User: The target is a domain of a Flavobacterium T9SS type A sorting domain-containing protein: YGYYYGGKTCAITVPGGTPEPTPVDFTRDAVSDSPLANEFTAVAYPNPFNDSFNLDIKGNHTAPVQVTVYDMMGRLLESNTITVDQANNTNIGANYPTGVYNVVVTQGEEVKMVRVVKQ

The starting design is a 90-residue minibinder: GLSAKELFAMLVRLIAIKSLMFLIGEVYEFDVRVKNLPKSISPDEIFRRVARIMRRNVRDAFGDDVSVSFEYEKVGMDLVMRVKRSESHQ

Backbone model:
């Protein structure tokens, strides 16, 4: 990993090669059926936390969710691909030192950032 | 190859991580370069989706103290996105 404090430019290299025969167009899904049907939320509780915290994720229960935790130095602490129900029943951060942590929760095209504080 | 869905997920995740630096005041802008953007992926469409999602997420996570603005430029086969910290609206 590069250091977040040292760099102003990040790069993602897409491998060259074979043309895609039929691309997935982001704009086809921009026409939401309902704002309520597409609502993806994630919160952490308790926050601040003394021992551990849990997530409360509301989203598509049939698709995997990726839960990733970083510290303030940008170091990856945890990365799990699990169900919404598993994520919501997982205690996180019991072994973390006091500090600020950032949780990135993704499900398909949905993303939520959650900032948590361990006291 | 890398699909548009996968690229979108990578971009939002990377920007989420780097935007933490705005909160601690270490940087006020950063670039994300997508090298060899497939022709099948519209730069404008992926940019608009990324900008919309990340602007909302930064506001929700960090409150009104930090907001972000986005712009992009196509440089050859590359897509360069610039992410800037903005002042809160007064």
């Amino acid at each position: 990993y590069g250091y977040y404090y040292g760099g102003k430019t990040c790069a993602i290299t897409v491998p060259g090669g074979t043309p895609e025969p039929t691309p997935v167009d982001f704009t086809r899904d921009a026409v939401s059926d309902s704002p309520l049907a597409n609502e993806f939320t994630a919160v952490a509780y308790p926050n601040p936390f003394n021992d551990s915290f849990n997530l409360d994720i509301k989203g598509n229960h049939t698709a995997p969710v990726q839960v990733t935790v970083y510290d303030m130095m940008g170091r990856l602490l945890e990365s799990n691909t699990i169900t919404v129900d598993q994520a919501n029943n997982t205690n996180i951060g019991a072994n973390y030192p006091t500090g600020v942590y950032n949780v990135v929760v993704t499900q398909g095209e949905e993303v939520k950032m959650v900032r948590v504080v361990k006291q | 190859g890398l699909s548009a869905k996968e690229l979108f997920a990578m971009l939002v995740r990377l920007i989420a991580i780097k935007s933490l630096m705005f909160l601690i005041g270490e940087v006020y802008e950063f670039d994300v370069r997508v090298k060899n953007l497939p022709k099948s992926i519209s730069p404008d469409e992926i940019f608009r989706r990324v900008a919309r999602i990340m602007r909302r997420n930064v506001r929700d996570a960090f409150g009104d103290d930090v907001s972000v603005s986005f712009e992009y430029e196509k440089v050859g086969m590359d897509l360069v996105m610039r992410v800037k910290r903005s002042e809160s609206h007064q």

Where do they meet?

Advisor: The binder's first strand pairs, backbone to backbone, with the target stretch from K8 to V14. Its first helix lies across that stretch and a neighboring surface that includes target Y70, V111 and M113, while its second helix reaches target E109 through M113. All structures and effects here come from comparing computed predictions, with nothing measured.

User: What does R to I at position 13, in the first helix, do?

Advisor: It is predicted to weaken binding. R13 hydrogen-bonds to target Q66 and T68, which an isoleucine side chain cannot do. Losing those bonds may be the cause, but the variant cannot be placed reliably. The starting sequence remains the working design.

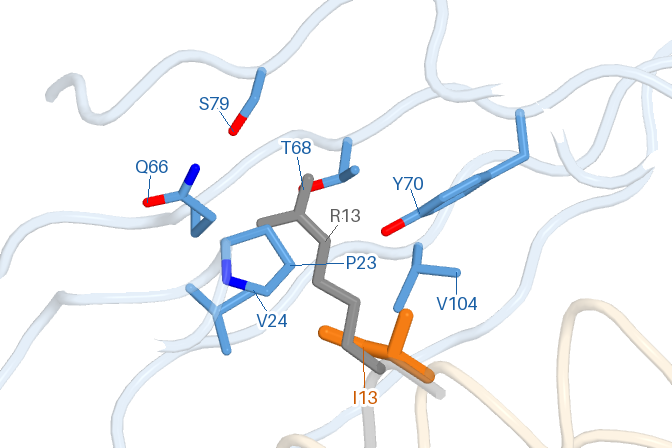
R to I at position 13 near target Q66 and T68, with the old side chain gray, the new one orange and target residues blue. Dashes in these pictures mark polar contacts in a single prediction; a bond that most other predictions lack is treated as absent in the text.

User: And I to D at position 17, a turn further along?

Advisor: This too is predicted to weaken binding, so it is dropped. I17 rests against target Y70, and a charged aspartate probably suits that aromatic surface poorly. The variant's own position is too uncertain to confirm this.

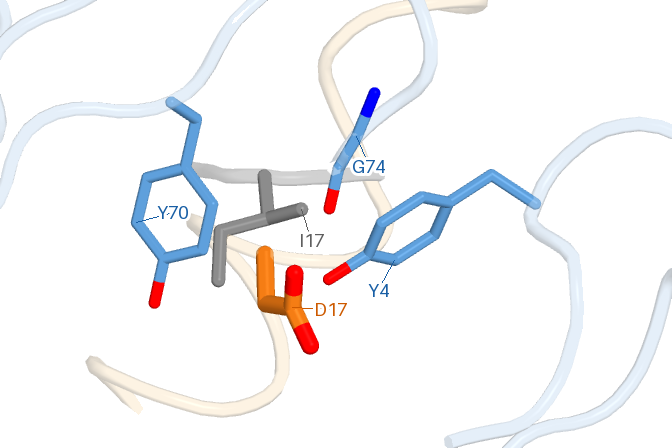
I to D at position 17, overlaid on the earlier pose near target Y4, Y70 and G74.

User: What about A to S at position 4, early in that helix?

Advisor: The change is predicted to strengthen binding and enters the working design. A4 touches target F26, whereas S4 has no lasting partner, so any benefit seems indirect. The binder shifts: L7 and L11 meet target V14, and R13 hydrogen-bonds to the backbone of target G108. Meanwhile L2 leaves target V14, and M10 and L11 leave target I12.

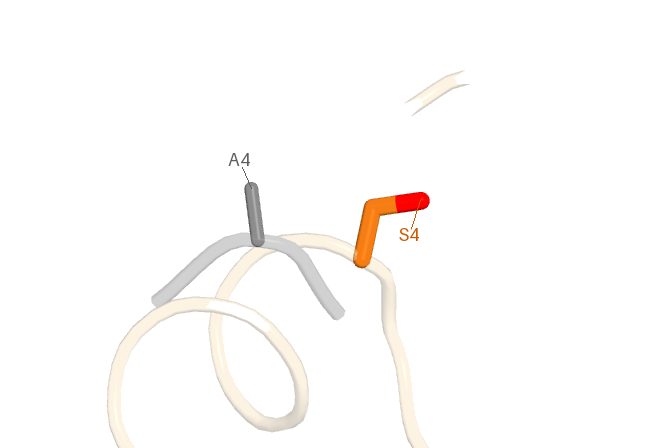
A to S at position 4, with the old binder overlaid on the new pose and no target residue close enough to draw.

User: How do F to W at position 8 and L to P at position 20 fare together?

Advisor: They are predicted to weaken binding severely and are discarded. In the working design, F8 lies against target E109 and L20 against target M113; the variant has no trustworthy placement. Proline tends to break a helix, making it a natural suspect, but the bulkier tryptophan could contribute too.

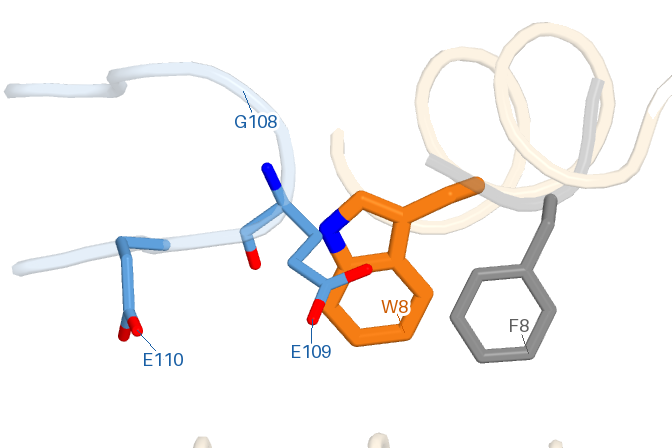
F to W at position 8, overlaid on the earlier pose near target G108, E109 and E110.

User: What of I to V at position 24, in the first helix, with E to R at position 45, in the second?

Advisor: This pair is predicted to strengthen binding, and both join the working design. I24 touches target M113 and R115, with a backbone hydrogen bond to R115; the smaller V24 keeps only M113. Position 45 has no consistent target partner before or after. The contacts do not explain the gain, and neither change can claim it alone.

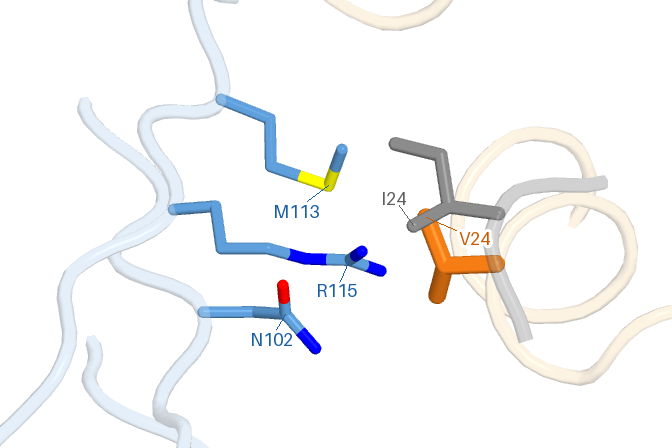
I to V at position 24 near target N102, M113 and R115, with the old binder overlaid on the new pose.

User: Take V to T at position 32, in the pairing strand, and R to K at position 56, in the second helix.

Advisor: Together they are predicted to weaken binding, so neither stays. Valine and threonine alike only graze target C10 and I12. R56 brushes target N38, E39, F40 and E110, while K56 holds none of them, and the binder moves. Such faint contacts offer little explanation.

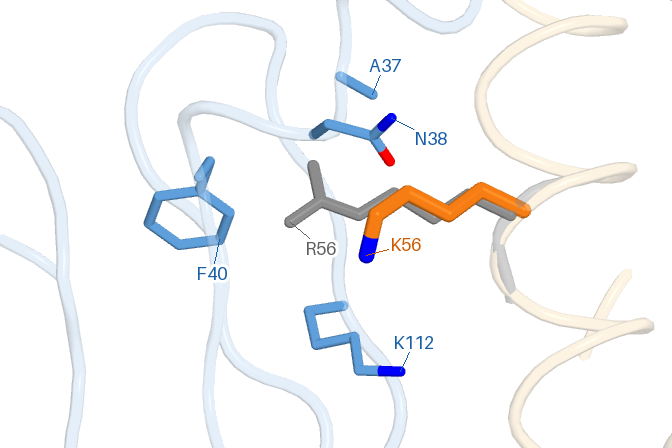
R to K at position 56 near target N38, F40 and K112, with the old binder overlaid on the new pose.

User: What happens in that strand with R to V at position 33 and V to W at position 34?

Advisor: The step is predicted to weaken binding and is set aside. V33 preserves the backbone bonds to target C10 and I12 and adds contact with target Y3. W34 presses on target I12 and V14, which valine only skims. As the binder shifts, M21 gains target M113 and V24 a backbone bond to target R115, while K35 leaves target T13. The added contacts do not yield a better prediction.

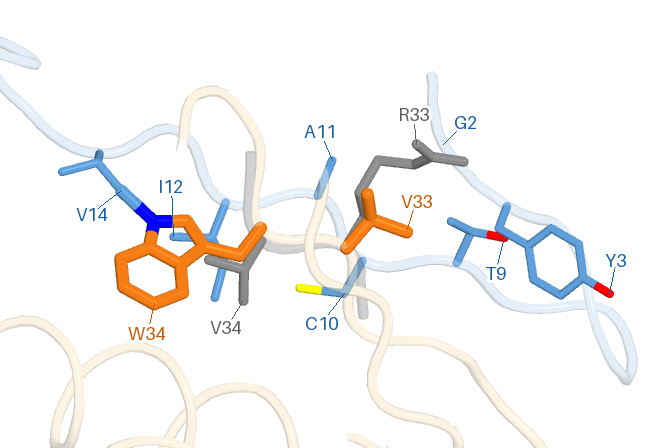
R to V at position 33 and V to W at position 34, near target Y3, C10, I12 and V14.

User: And K to E at position 5 with M to K at position 21, both in the first helix?

Advisor: These are predicted to weaken binding sharply, and the working design stands. Position 5 makes no regular target contact either way. M21 sits on target Y70, whereas K21 only brushes Y70, G74 and M113. The binder resettles, bringing R49 onto target E109 and Y72 onto target F26. A charge on this largely nonpolar patch is a plausible cost, though the charge reversal at position 5 may matter too.

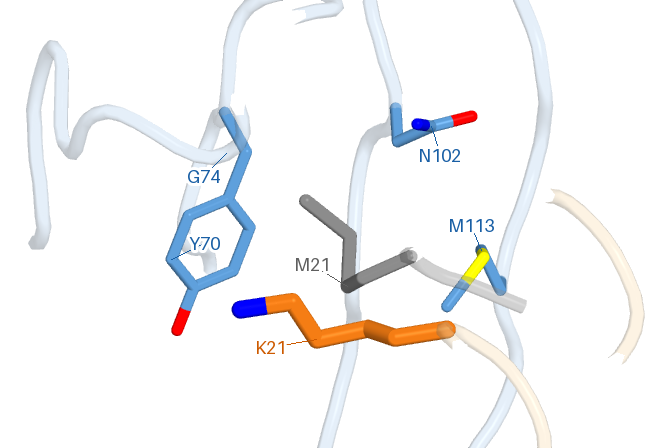
M to K at position 21 near target Y70, G74, N102 and M113.

User: How about L to Y at position 11 with R to S at position 13?

Advisor: The combination is predicted to weaken binding and is not kept. L11 touches target V14, which Y11 lets go. R13 lies along target T106, G108 and V111 and bonds to the G108 backbone; the short serine just reaches V111. In the altered pose, A9 gains target G108, but L14, F22 and K35 lose target I12, K8 and T13 respectively. Alongside the earlier isoleucine result, this suggests that arginine's reach and hydrogen bonding are useful here.

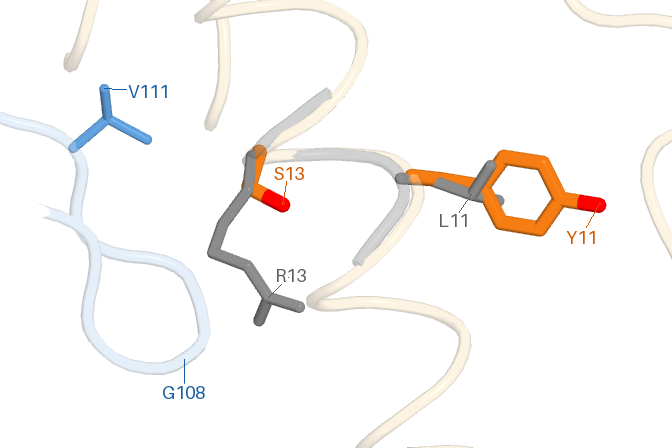
R to S at position 13 and L to Y at position 11 near target G108 and V111, with the old binder overlaid on the new pose.

User: What do I to F at position 17 and R to E at position 33 do?

Advisor: They are predicted to weaken binding greatly, so both are left behind. I17 now touches target V104, and F17 adds Y70. E33 keeps the strand's backbone bonds and gains target T9 and A11. The binder shifts, with V12 and R49 replacing F8 at target E109, and V24 reaching target N102. The contacts give no clear cause, although both positions have also fared poorly with other replacements.

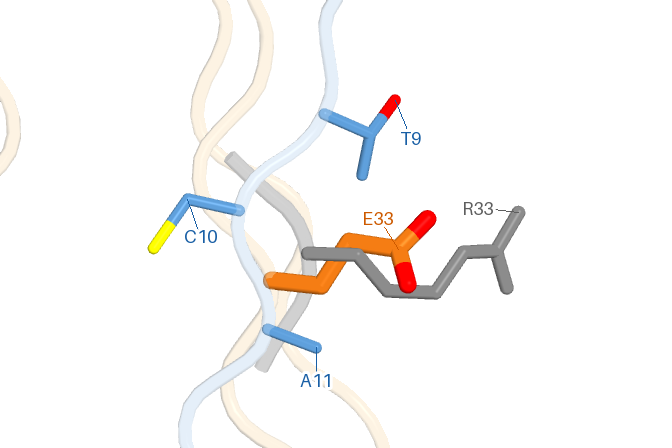
R to E at position 33 near target T9, C10 and A11.

User: What about D to M at position 60, in the second helix?

Advisor: On its own, it is predicted to weaken binding by a large margin. D60 forms a salt bridge with target K112. Methionine still touches that lysine but cannot pair with its charge, which likely explains the loss. D60 stays.

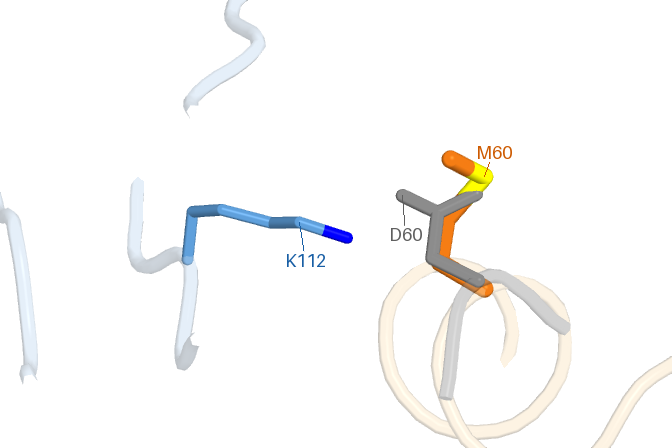
D to M at position 60 beside target K112.

User: And F to Y at position 8 with L to E at position 11?

Advisor: That step is predicted to weaken binding heavily and is not adopted. Y8 keeps phenylalanine's contact with target E109, but E11 loses leucine's hold on target V14. The binder moves, L14 leaves target I12, and F22 and F30 leave target K8. Both replacements of L11 give up V14, hinting that leucine fits there, although neither comes alone.

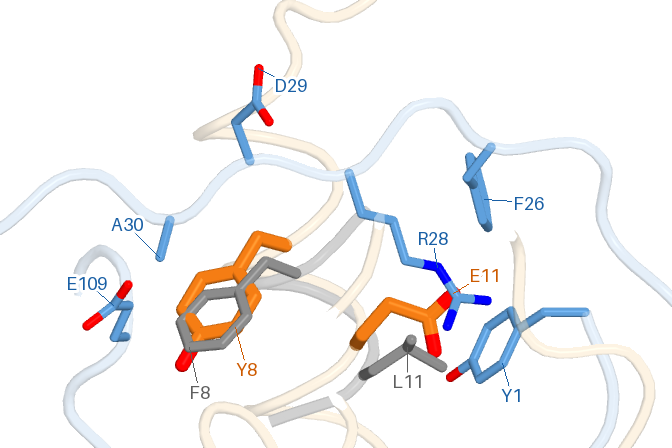
F to Y at position 8 and L to E at position 11 near target F26, R28 and E109, with the old binder overlaid on the new pose.

User: How do L to E at position 14, in the first helix, and A to L at position 61, in the second, turn out?

Advisor: They are predicted to strengthen binding substantially, and the working design takes both. E14 touches target I12, as leucine does. A61 has no stable partner, while the longer L61 reaches target M113. With the shift in pose, R13 gains target E109, I17 gains V111 and K18 gains I12, while K35 leaves T13. Leucine against methionine is a good nonpolar match and may help, but the two changes cannot be separated.

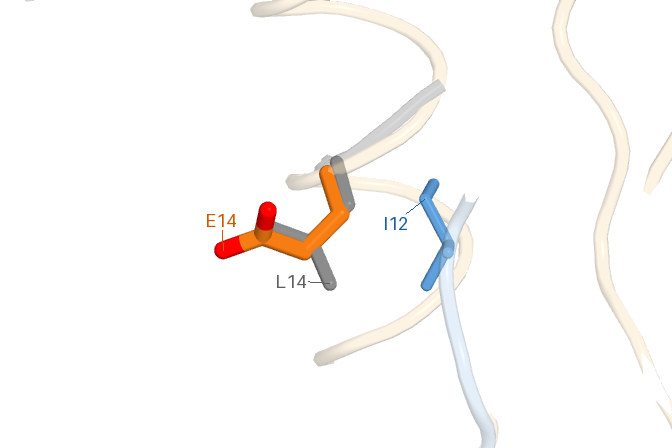
L to E at position 14 beside target I12.

User: What does F to M at position 22, in the first helix, do?

Advisor: Predicted binding is about the same, so F22 stays. Both side chains lie against target K8 and C10, suggesting that a ring is not essential. Binder E29 loses its backbone bond to target K8 at no evident cost.

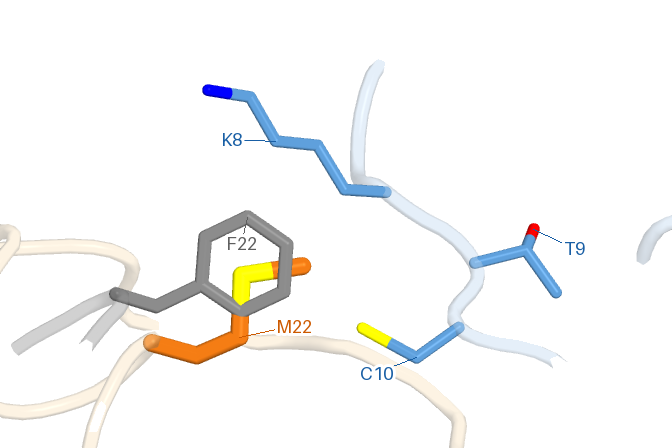
F to M at position 22 near target K8, T9 and C10.

User: And K to E at position 35, in the pairing strand?

Advisor: It leaves predicted binding essentially unchanged and is not carried forward. E35 retains the backbone bond to target I12 and adds a hydrogen bond to T13, while binder V12 replaces F8 at target E109. The new bond may gain little over bonding to water.

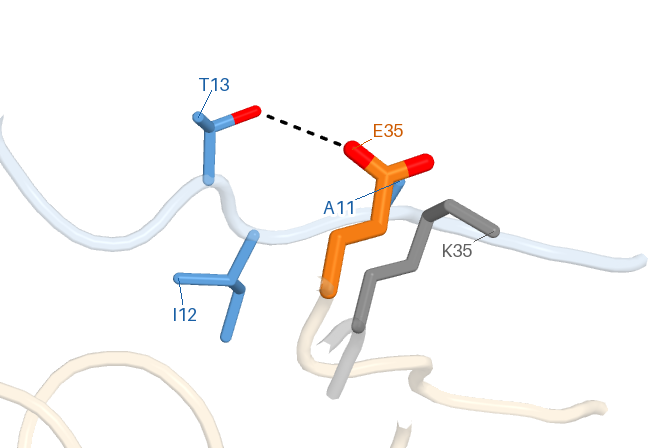
K to E at position 35 near target A11, I12 and T13.

User: What if F to M at position 22 and K to E at position 35 are combined?

Advisor: Again predicted binding hardly moves, and the working design is retained. M22 keeps target K8 and C10. E35 bonds to target T13 and the backbones of I12 and V14, where lysine bonds only to I12. The pose shifts and E29 loses its backbone bond to target K8, so gains and losses may cancel.

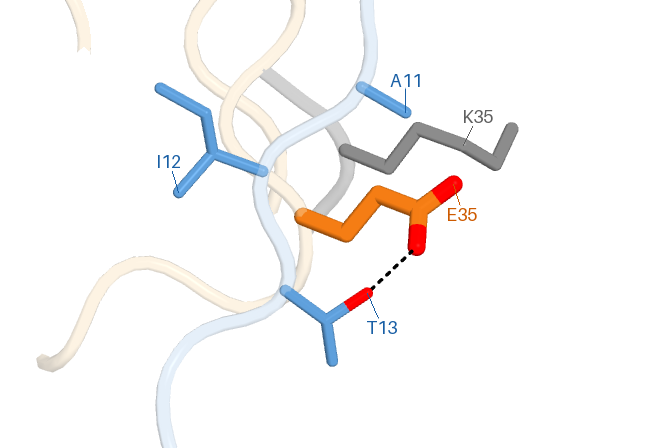
K to E at position 35 in the combined variant, near target A11, I12 and T13.

User: Which design is best overall?

Advisor: The one carrying S4, V24, R45, E14 and L61, which has a confidently modelled interface and is predicted to bind far more strongly than the start: GLSSKELFAMLVREIAIKSLMFLVGEVYEFDVRVKNLPKSISPDRIFRRVARIMRRNVRDLFGDDVSVSFEYEKVGMDLVMRVKRSESHQ

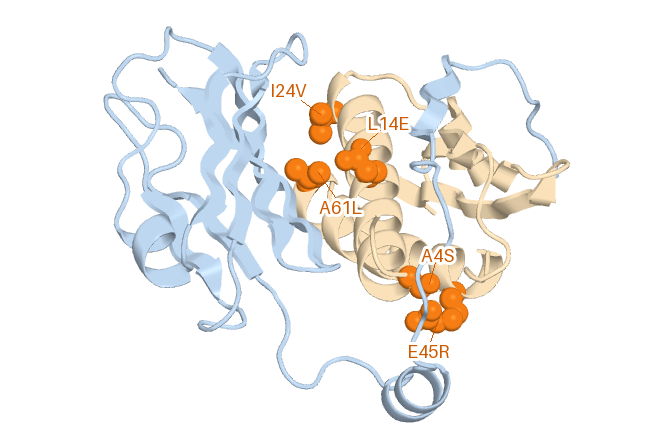
The whole final complex, with the target pale blue, the binder pale orange and side chains that differ from the start as orange spheres.

User: What does this target want from a binder?

Advisor: The predictions favor a strand, here binder residues 29 to 35, paired with the backbone of target K8, C10 and I12. Beside it, they favor nonpolar helix side chains: I17 on target V104 and V111, M21 on Y70 and M113, and L20, V24 and L61 around M113. Binder position 22 accepts phenylalanine or methionine, and position 35 lysine or glutamate.

They also favor specific polar partners: binder D60 for target K112, the clearest single case, and R13 reaching the backbone of target G108. In the final model, binder R49 forms a salt bridge with target E109 and N57 bonds to the backbone of target V111 and M113, though neither is varied.

They argue against removing the acid at binder position 60, replacing R13 or putting aspartate at 17. Less certainly, because these come in pairs, they disfavor lysine at 21, proline at 20 and replacements for F8, L11 or R33. Extra contacts alone do not ensure stronger predicted binding.